The target is a TF-B3 domain-containing protein from Saliceae.

Target sequence: MELRPLVPVDEELKHLFTKTLVADDMVDLTLVGDSYAYLTSLPTPVCDEMATKGLQVRMHPPSQRLVTVYYESKDKSFRLLRNDWAAIVKESGFAAGDKIACWACCHGLGGDFSLLIEKVTSDIECG

Starting minibinder sequence: SKIEVILYRLFVLTKDPNGNDAVAEFYIDVLVKEAGGSEKVYDQLFDAYKKKDIDKFVEIVEKNVDPKYLSPKLMHFALN

This is the structural model for those sequences.
């Protein structure tokens, strides 16, 4: 059985947001910044899934977990499912006060995407 | 256009007695945000959707959405 990575020919990184994590983010992450504009522009089957049962997408390394992106109508915002995000926080060692950047990695034209979330530790690197 | 796609979906959902409320809420949210509407407009649209009152839904759309998005073909579909 060959395990072939799903590497689309047309990958593109889109920055969604950068933020400093607060205590509430350790439990529940809202996809802020440009996330709304990006996610609501995806094809209707993708949007429908996020609006109902949530859409499973792959998180890029180091985690590589499947995470669920869903639309929360009460807050009119997109979020990661709490248990999925909590696992990533634990594996990545994220803590309140850490600055993270979130990117969408687009896989072709069908609205298939993955997420990349990384700690930003070099905001003083140009010194 | 994005607005025309959203309106078509909402008309389909409103005409369907088995329409999905979560999907309708999502598309009404996006429509109101893109058209510059208010929570009042959201409430009116969702109420019309829940009642499956397509005539009322269309009336609210016509009052609040720029006519450039309301092509004759789209509005004929909505009301027929």
């Amino acid at each position: 059985m060959e395990l072939r990575p799903l590497v689309p020919v047309d990958e593109e990184l889109k920055h969604l947001f950068t933020k400093t994590l607060v205590a509430d983010d350790m439990v529940d992450l809202t996809l802020v910044g440009d996330s709304y504009a990006y996610l609501t522009s995806l094809p209707t089957p993708v949007c429908d899934e996020m609006a109902t049962k949530g859409l499973q997408v792959r998180m890029h390394p180091p985690s590589q977990r499947l995470v669920t992106v869903y639309y929360e109508s009460k807050d009119k915002s997109f979020r990661l499912l709490r248990n999925d995000w909590a696992a990533i926080v634990k594996e990545s060692g994220f803590a309140a006060g850490d600055k993270i950047a979130c990117w969408a990695c687009c896989h072709g034209l069908g609205g298939d995407f993955s997420l990349l979330i990384e700690k930003v530790t070099s905001d003083i690197e140009c010194g | 256009s994005k607005i025309e796609v959203i309106l078509y979906r909402l008309f389909v959902l409103t005409k369907d007695p088995n329409g999905n409320d979560a999907v309708a809420e999502f598309y009404i949210d996006v429509l109101v945000k893109e058209a510059g509407g208010s929570e009042k407009v959201y409430d009116q649209l969702f109420d019309a959707y829940k009642k499956k009152d397509i005539d009322k839904f269309v009336e609210i759309v016509e009052k609040n959405v720029d006519p450039k998005y309301l092509s004759p073909k789209l509005m004929h579909f909505a009301l027929n």

Nothing here is measured experimentally; all structures and binding effects are computational predictions.

## Mutant 1: Y27W

Y27W appears beneficial to predicted binding relative to the starting design. On helix 2 of the binder, Y27 hydrogen-bonds to target D48. Tryptophan keeps this bond and also rests against target T44 and C47, so its larger ring probably helps by burying more surface while still supplying a donor. This mutant becomes the baseline.

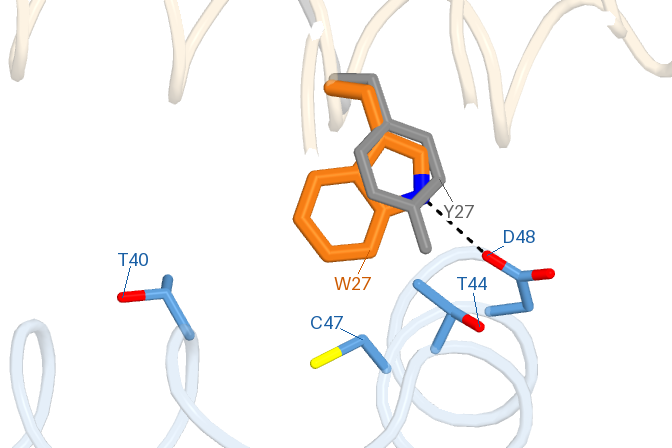
Y27W near target T40, T44, C47 and D48, with the old side chain in gray, the new one in orange and target residues in blue. The close-ups each come from a single predicted structure, whose polar contacts are dashed; some don't hold up in repeat predictions, and the text doesn't count them.

## Mutant 2: E25K/K33H

If E25K/K33H is introduced into the baseline, binding is predicted to improve. Both positions lie on helix 2. Binder E25 only grazes target S73, and K25 has no persistent partner. Binder H33 stays against target Y36 but loses the hydrogen bond from K33 to the backbone of target K76. These contacts do not explain the gain, and neither mutation can be credited alone. Both are carried forward.

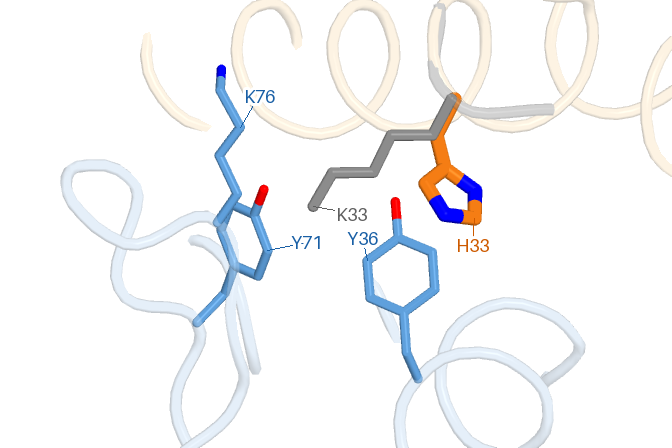
K33H beside target Y36, Y71 and K76.

## Mutant 3: R9V

The predicted consequence of R9V is greatly weakened binding. Binder R9, on helix 1, forms a salt bridge with target D48, whereas the short, uncharged valine makes no lasting contact. The binder also shifts, and its K2 loses its hold on target T40 and S41. The salt bridge may therefore help position the whole helix. The baseline keeps R9.

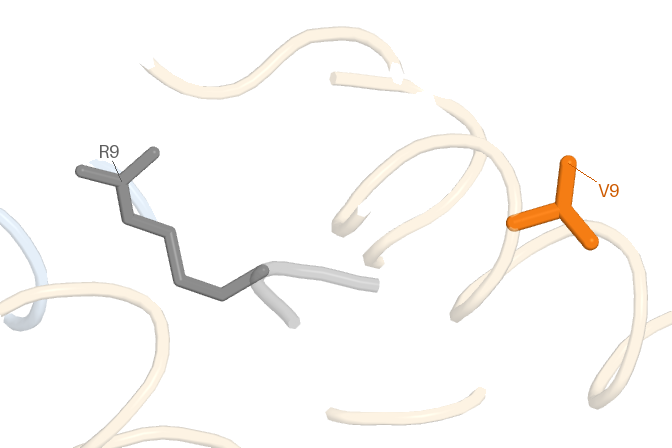
R9V, with the old binder superimposed on the new pose and no target residue near enough to draw.

## Mutant 4: F26Y

F26Y appears highly detrimental to modelled binding. Binder F26, on helix 2, nestles among target T40, C47, A51, Y71 and F78. With tyrosine, the binder cannot be placed reliably. Since the two residues differ only by a hydroxyl, this largely nonpolar pocket may lack the room or the hydrogen-bonding partner that the group needs. The mutation is dropped.

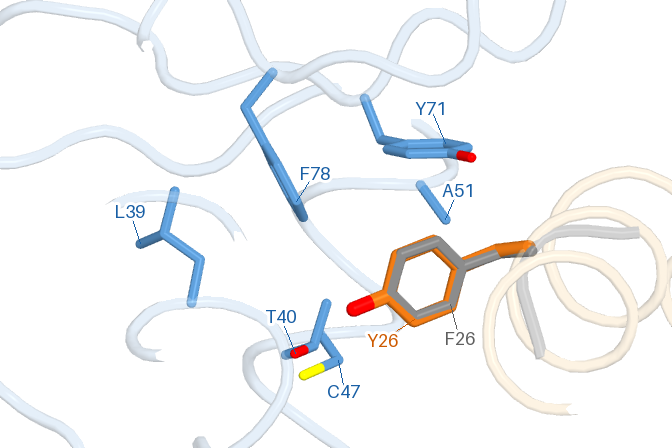
F26Y among target L39, T40, C47, A51, Y71 and F78.

## Mutant 5: W27D

If W27D is introduced, binding is expected to weaken sharply. Binder W27 lies against target T44 and C47 and hydrogen-bonds to target D48, while the mutant yields no dependable bound structure. Aspartate removes both the ring and the donor, and would plausibly be repelled by the negative charge of D48. W27 is retained.

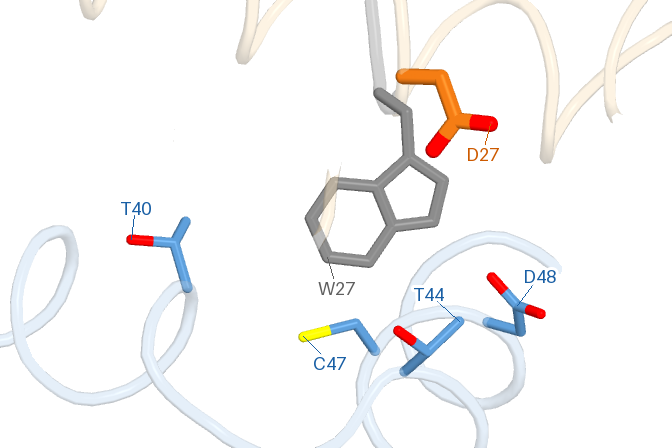
W27D with target T40, T44, C47 and D48.

## Mutant 6: I6A/V23I/H33R

The computed consequence of I6A/V23I/H33R is greatly strengthened binding. Position 6, on binder helix 1, has no sustained target contact with either residue. On helix 2, I23 keeps valine's contact with target D48 and extends to T52, while R33 stays against target Y36 and restores the hydrogen bond to the target K76 backbone.

Elsewhere, binder E34 gains a hydrogen bond to target Y36, and binder K2 exchanges its bond to target S41 for one to the backbone of A37. Fuller packing and the new polar contacts may both contribute, but the individual mutations are not separated. The triple mutant becomes the baseline.

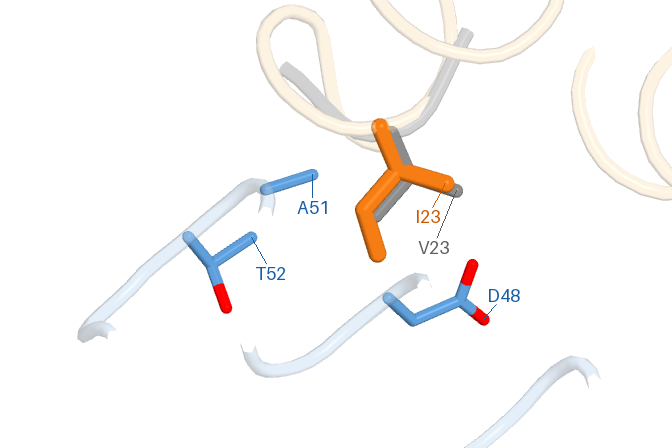
V23I next to target D48, A51 and T52.

## Mutant 7: V5L

V5L appears inconsequential for predicted binding. At this position on binder helix 1, valine and leucine alike only brush target T44, suggesting that the extra carbon finds little to bury. The baseline is unchanged.

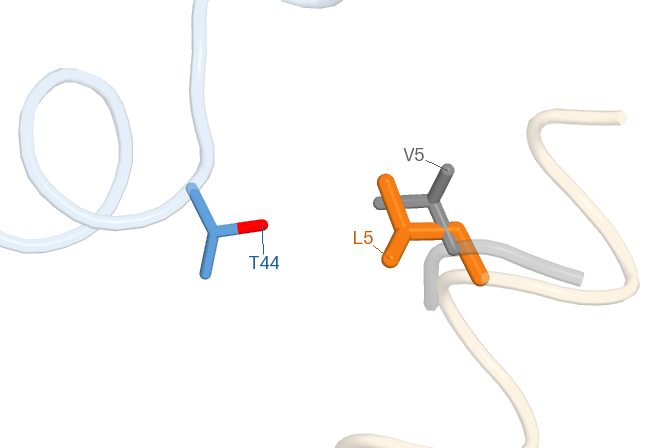
V5L near target T44.

## Mutant 8: I23K/R33I

If I23K/R33I is introduced, binding is predicted to stay about the same. Binder K23 preserves the packing against target D48 and T52 and adds a salt bridge to D48, while binder A22 comes into contact with T52. Binder I33 still meets target Y36 but cannot hydrogen-bond to the target K76 backbone. Gains and losses may cancel, or each may be small. Neither mutation is adopted.

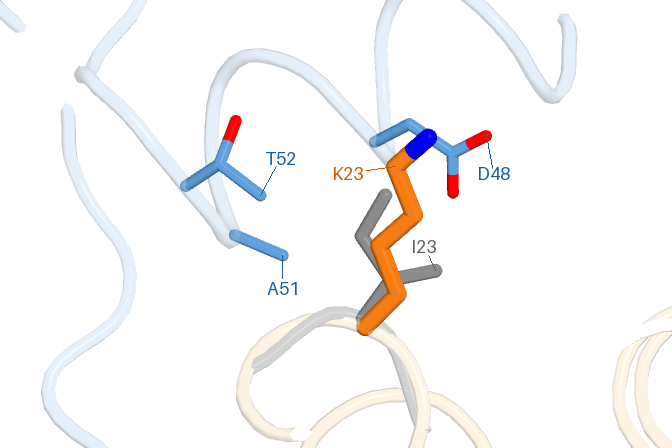
I23K alongside target D48, A51 and T52.

## Mutant 9: F26W/W27Y

The predicted consequence of F26W/W27Y is much weaker binding. In the baseline, F26 occupies the pocket by target Y71 and F78, and W27 covers target T44 and C47. The mutant's placement is too uncertain to assign contacts. Tryptophan may be too bulky at position 26, and tyrosine is already the less favored residue at 27, so both could contribute. The pair is discarded.

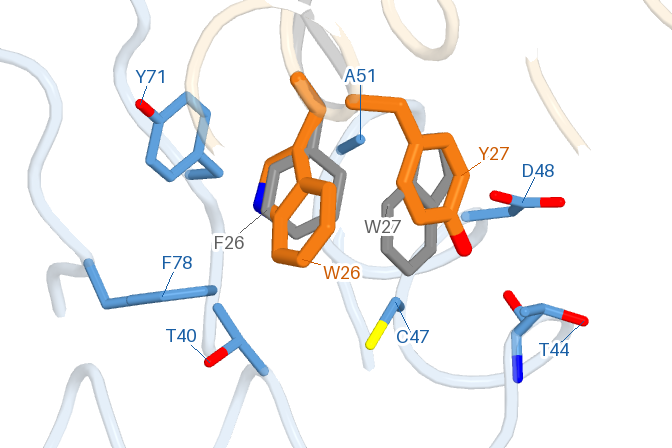
F26W/W27Y overlaid on the baseline pose, with target T40, T44, C47, D48, A51, Y71 and F78.

## Mutant 10: F26I/R33W

F26I/R33W appears severely detrimental to computed binding. The mutations replace the binder's pocket-filling F26 and the arginine that engages target Y36 and K76, and no reliable complex emerges. Although hydrophobic, branched isoleucine probably fits the pocket less well than a flat ring. A cost from R33W cannot be excluded, and the baseline stands.

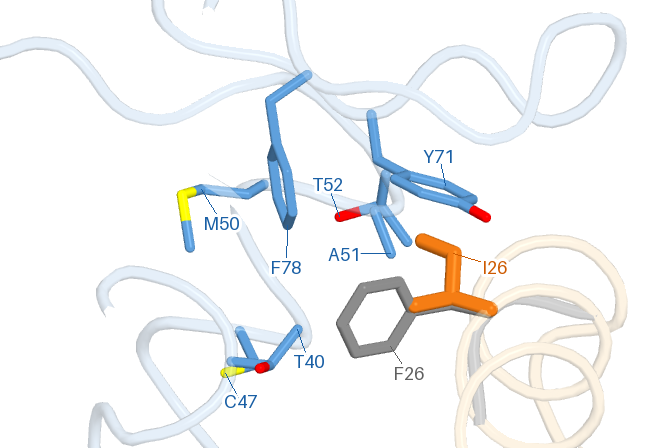
F26I overlaid on the baseline pose, with target T40, C47, M50, A51, T52, Y71 and F78.

## Mutant 11: F26W/R33E

If F26W/R33E is introduced, binding is expected to weaken greatly. The mutant has no well-defined position on the target. Binder W26 may crowd the pocket that holds F26. Glutamate at 33 also lacks arginine's donor for the target K76 backbone, although mutant 8 tolerates losing that bond, which makes position 26 the likelier cause. Neither mutation is kept.

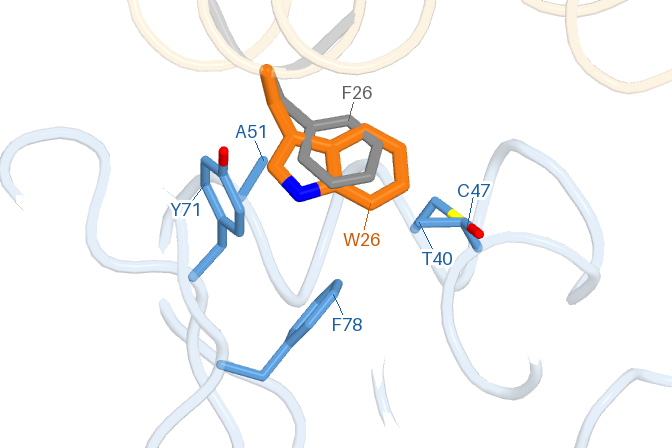
F26W superimposed on the baseline pose, among target T40, C47, A51, Y71 and F78.

## Mutant 12: F26Y

The modelled consequence of F26Y, now made in the current baseline, is far weaker binding. As in mutant 4, replacing the phenylalanine that sits against target C47, A51 and F78 leaves the binder without a trustworthy placement. The mutations adopted since then do not seem to compensate for the hydroxyl, and F26 stays.

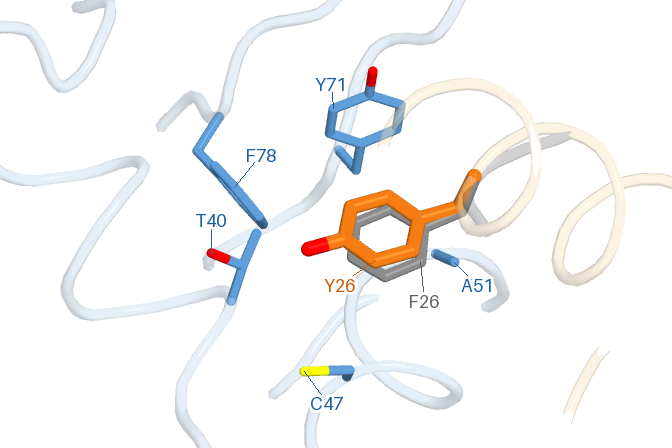
F26Y superimposed on the baseline pose, with target T40, C47, A51, Y71 and F78.

## Mutant 13: F26V

F26V appears strongly detrimental to predicted binding. The binder moves so that V26 touches target H60 and L116 instead of the original pocket, and binder E39 loses its salt bridge to target K76. Valine is probably too small to anchor helix 2 at that site. The baseline is retained.

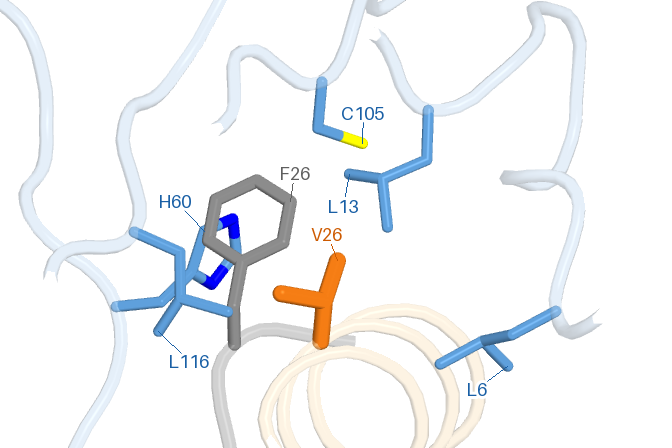
F26V, with the old binder overlaid on the new pose, near target L6, L13, H60, C105 and L116.

## Mutant 14: K2S/E39D

If K2S/E39D is introduced, binding is predicted to weaken. Binder K2, on helix 1, lies along target T40 and S41 and hydrogen-bonds to T40 and the A37 backbone; serine maintains none of this. On binder helix 3, the salt bridge from E39 to target K76 dwindles to a glancing contact with aspartate. The hydrogen bonds from binder R33 and E34 to the target also disappear. Both new side chains seem too short to reach their partners, though their separate costs are unknown. The pair is not adopted.

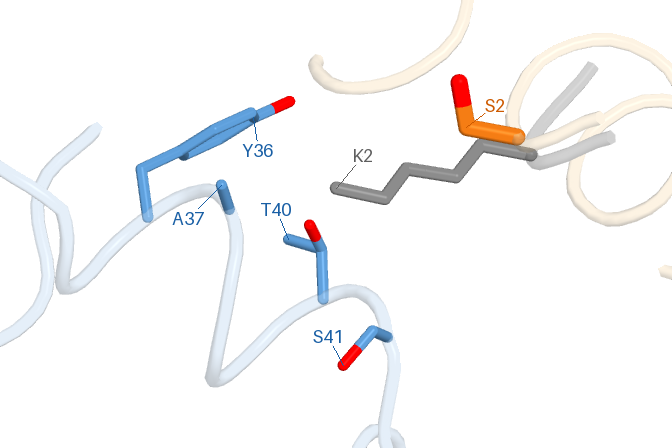
K2S beside target Y36, A37, T40 and S41.

## Mutant 15: W27Y/R33K

The expected consequence of W27Y/R33K is weakened binding. Binder Y27 keeps the hydrogen bond to target D48 but gives up the packing against T44 and C47. Binder K33 touches target Y36 without bonding to the K76 backbone, and binder E34 loses its bond to Y36. Mutant 1 suggests that the smaller ring accounts for at least part of the decline. The baseline remains in place.

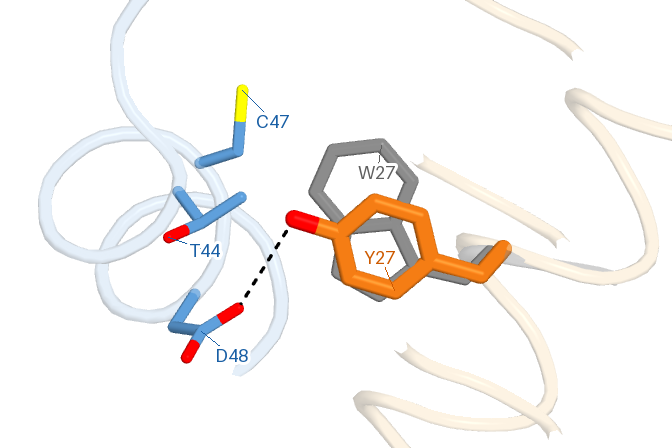
W27Y with target T44, C47 and D48.

## Mutant 16: R33F

R33F appears to make little difference to modelled binding. Binder F33 preserves the packing against target Y36 and forfeits the hydrogen bond to the target K76 backbone. That bond may contribute little, or aromatic packing may make up for it. The mutation is not carried forward.

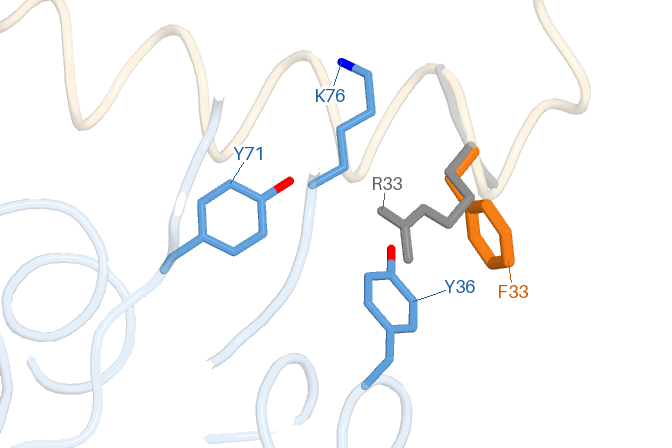
R33F near target Y36, Y71 and K76.

## The resulting design

The best design overall is mutant 6, which differs from the starting sequence by I6A/V23I/E25K/Y27W/K33R. It is predicted to bind far better than the starting design, and its interface is modelled with confidence.

Final sequence: SKIEVALYRLFVLTKDPNGNDAIAKFWIDVLVREAGGSEKVYDQLFDAYKKKDIDKFVEIVEKNVDPKYLSPKLMHFALN

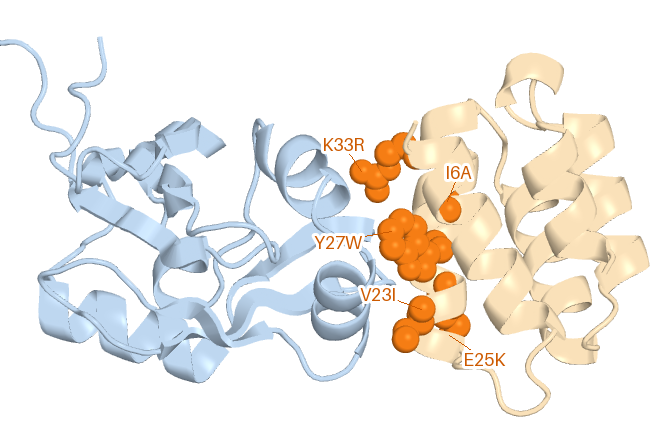
The whole final complex, with the target in pale blue, the binder in pale orange and side chains that differ from the start as orange spheres.

The predictions favor a binder built around adjacent aromatic residues on helix 2. Position 26 calls for phenylalanine, in the pocket formed by target T40, C47, A51, Y71 and F78. Position 27 does best with tryptophan, which covers target T44 and C47 while donating a hydrogen bond to D48.

Around this core, the predictions favor long, charged side chains. Binder R9 pairs with target D48 and, on the evidence of a double mutant, K2 and E39 are worth keeping for their reach to target T40 and K76, respectively. Binder D29, V30 and E34 also contact the target but are not varied. Other binder positions are more permissive: 23 seems to accept isoleucine or lysine against target D48 and T52, and 33 accepts arginine, phenylalanine or apparently isoleucine against target Y36.

The changes to avoid, according to the predictions, are a smaller, larger or more polar residue at binder position 26, aspartate or a return to tyrosine at 27, loss of the arginine at 9, and shortening the side chains at 2 and 39 together.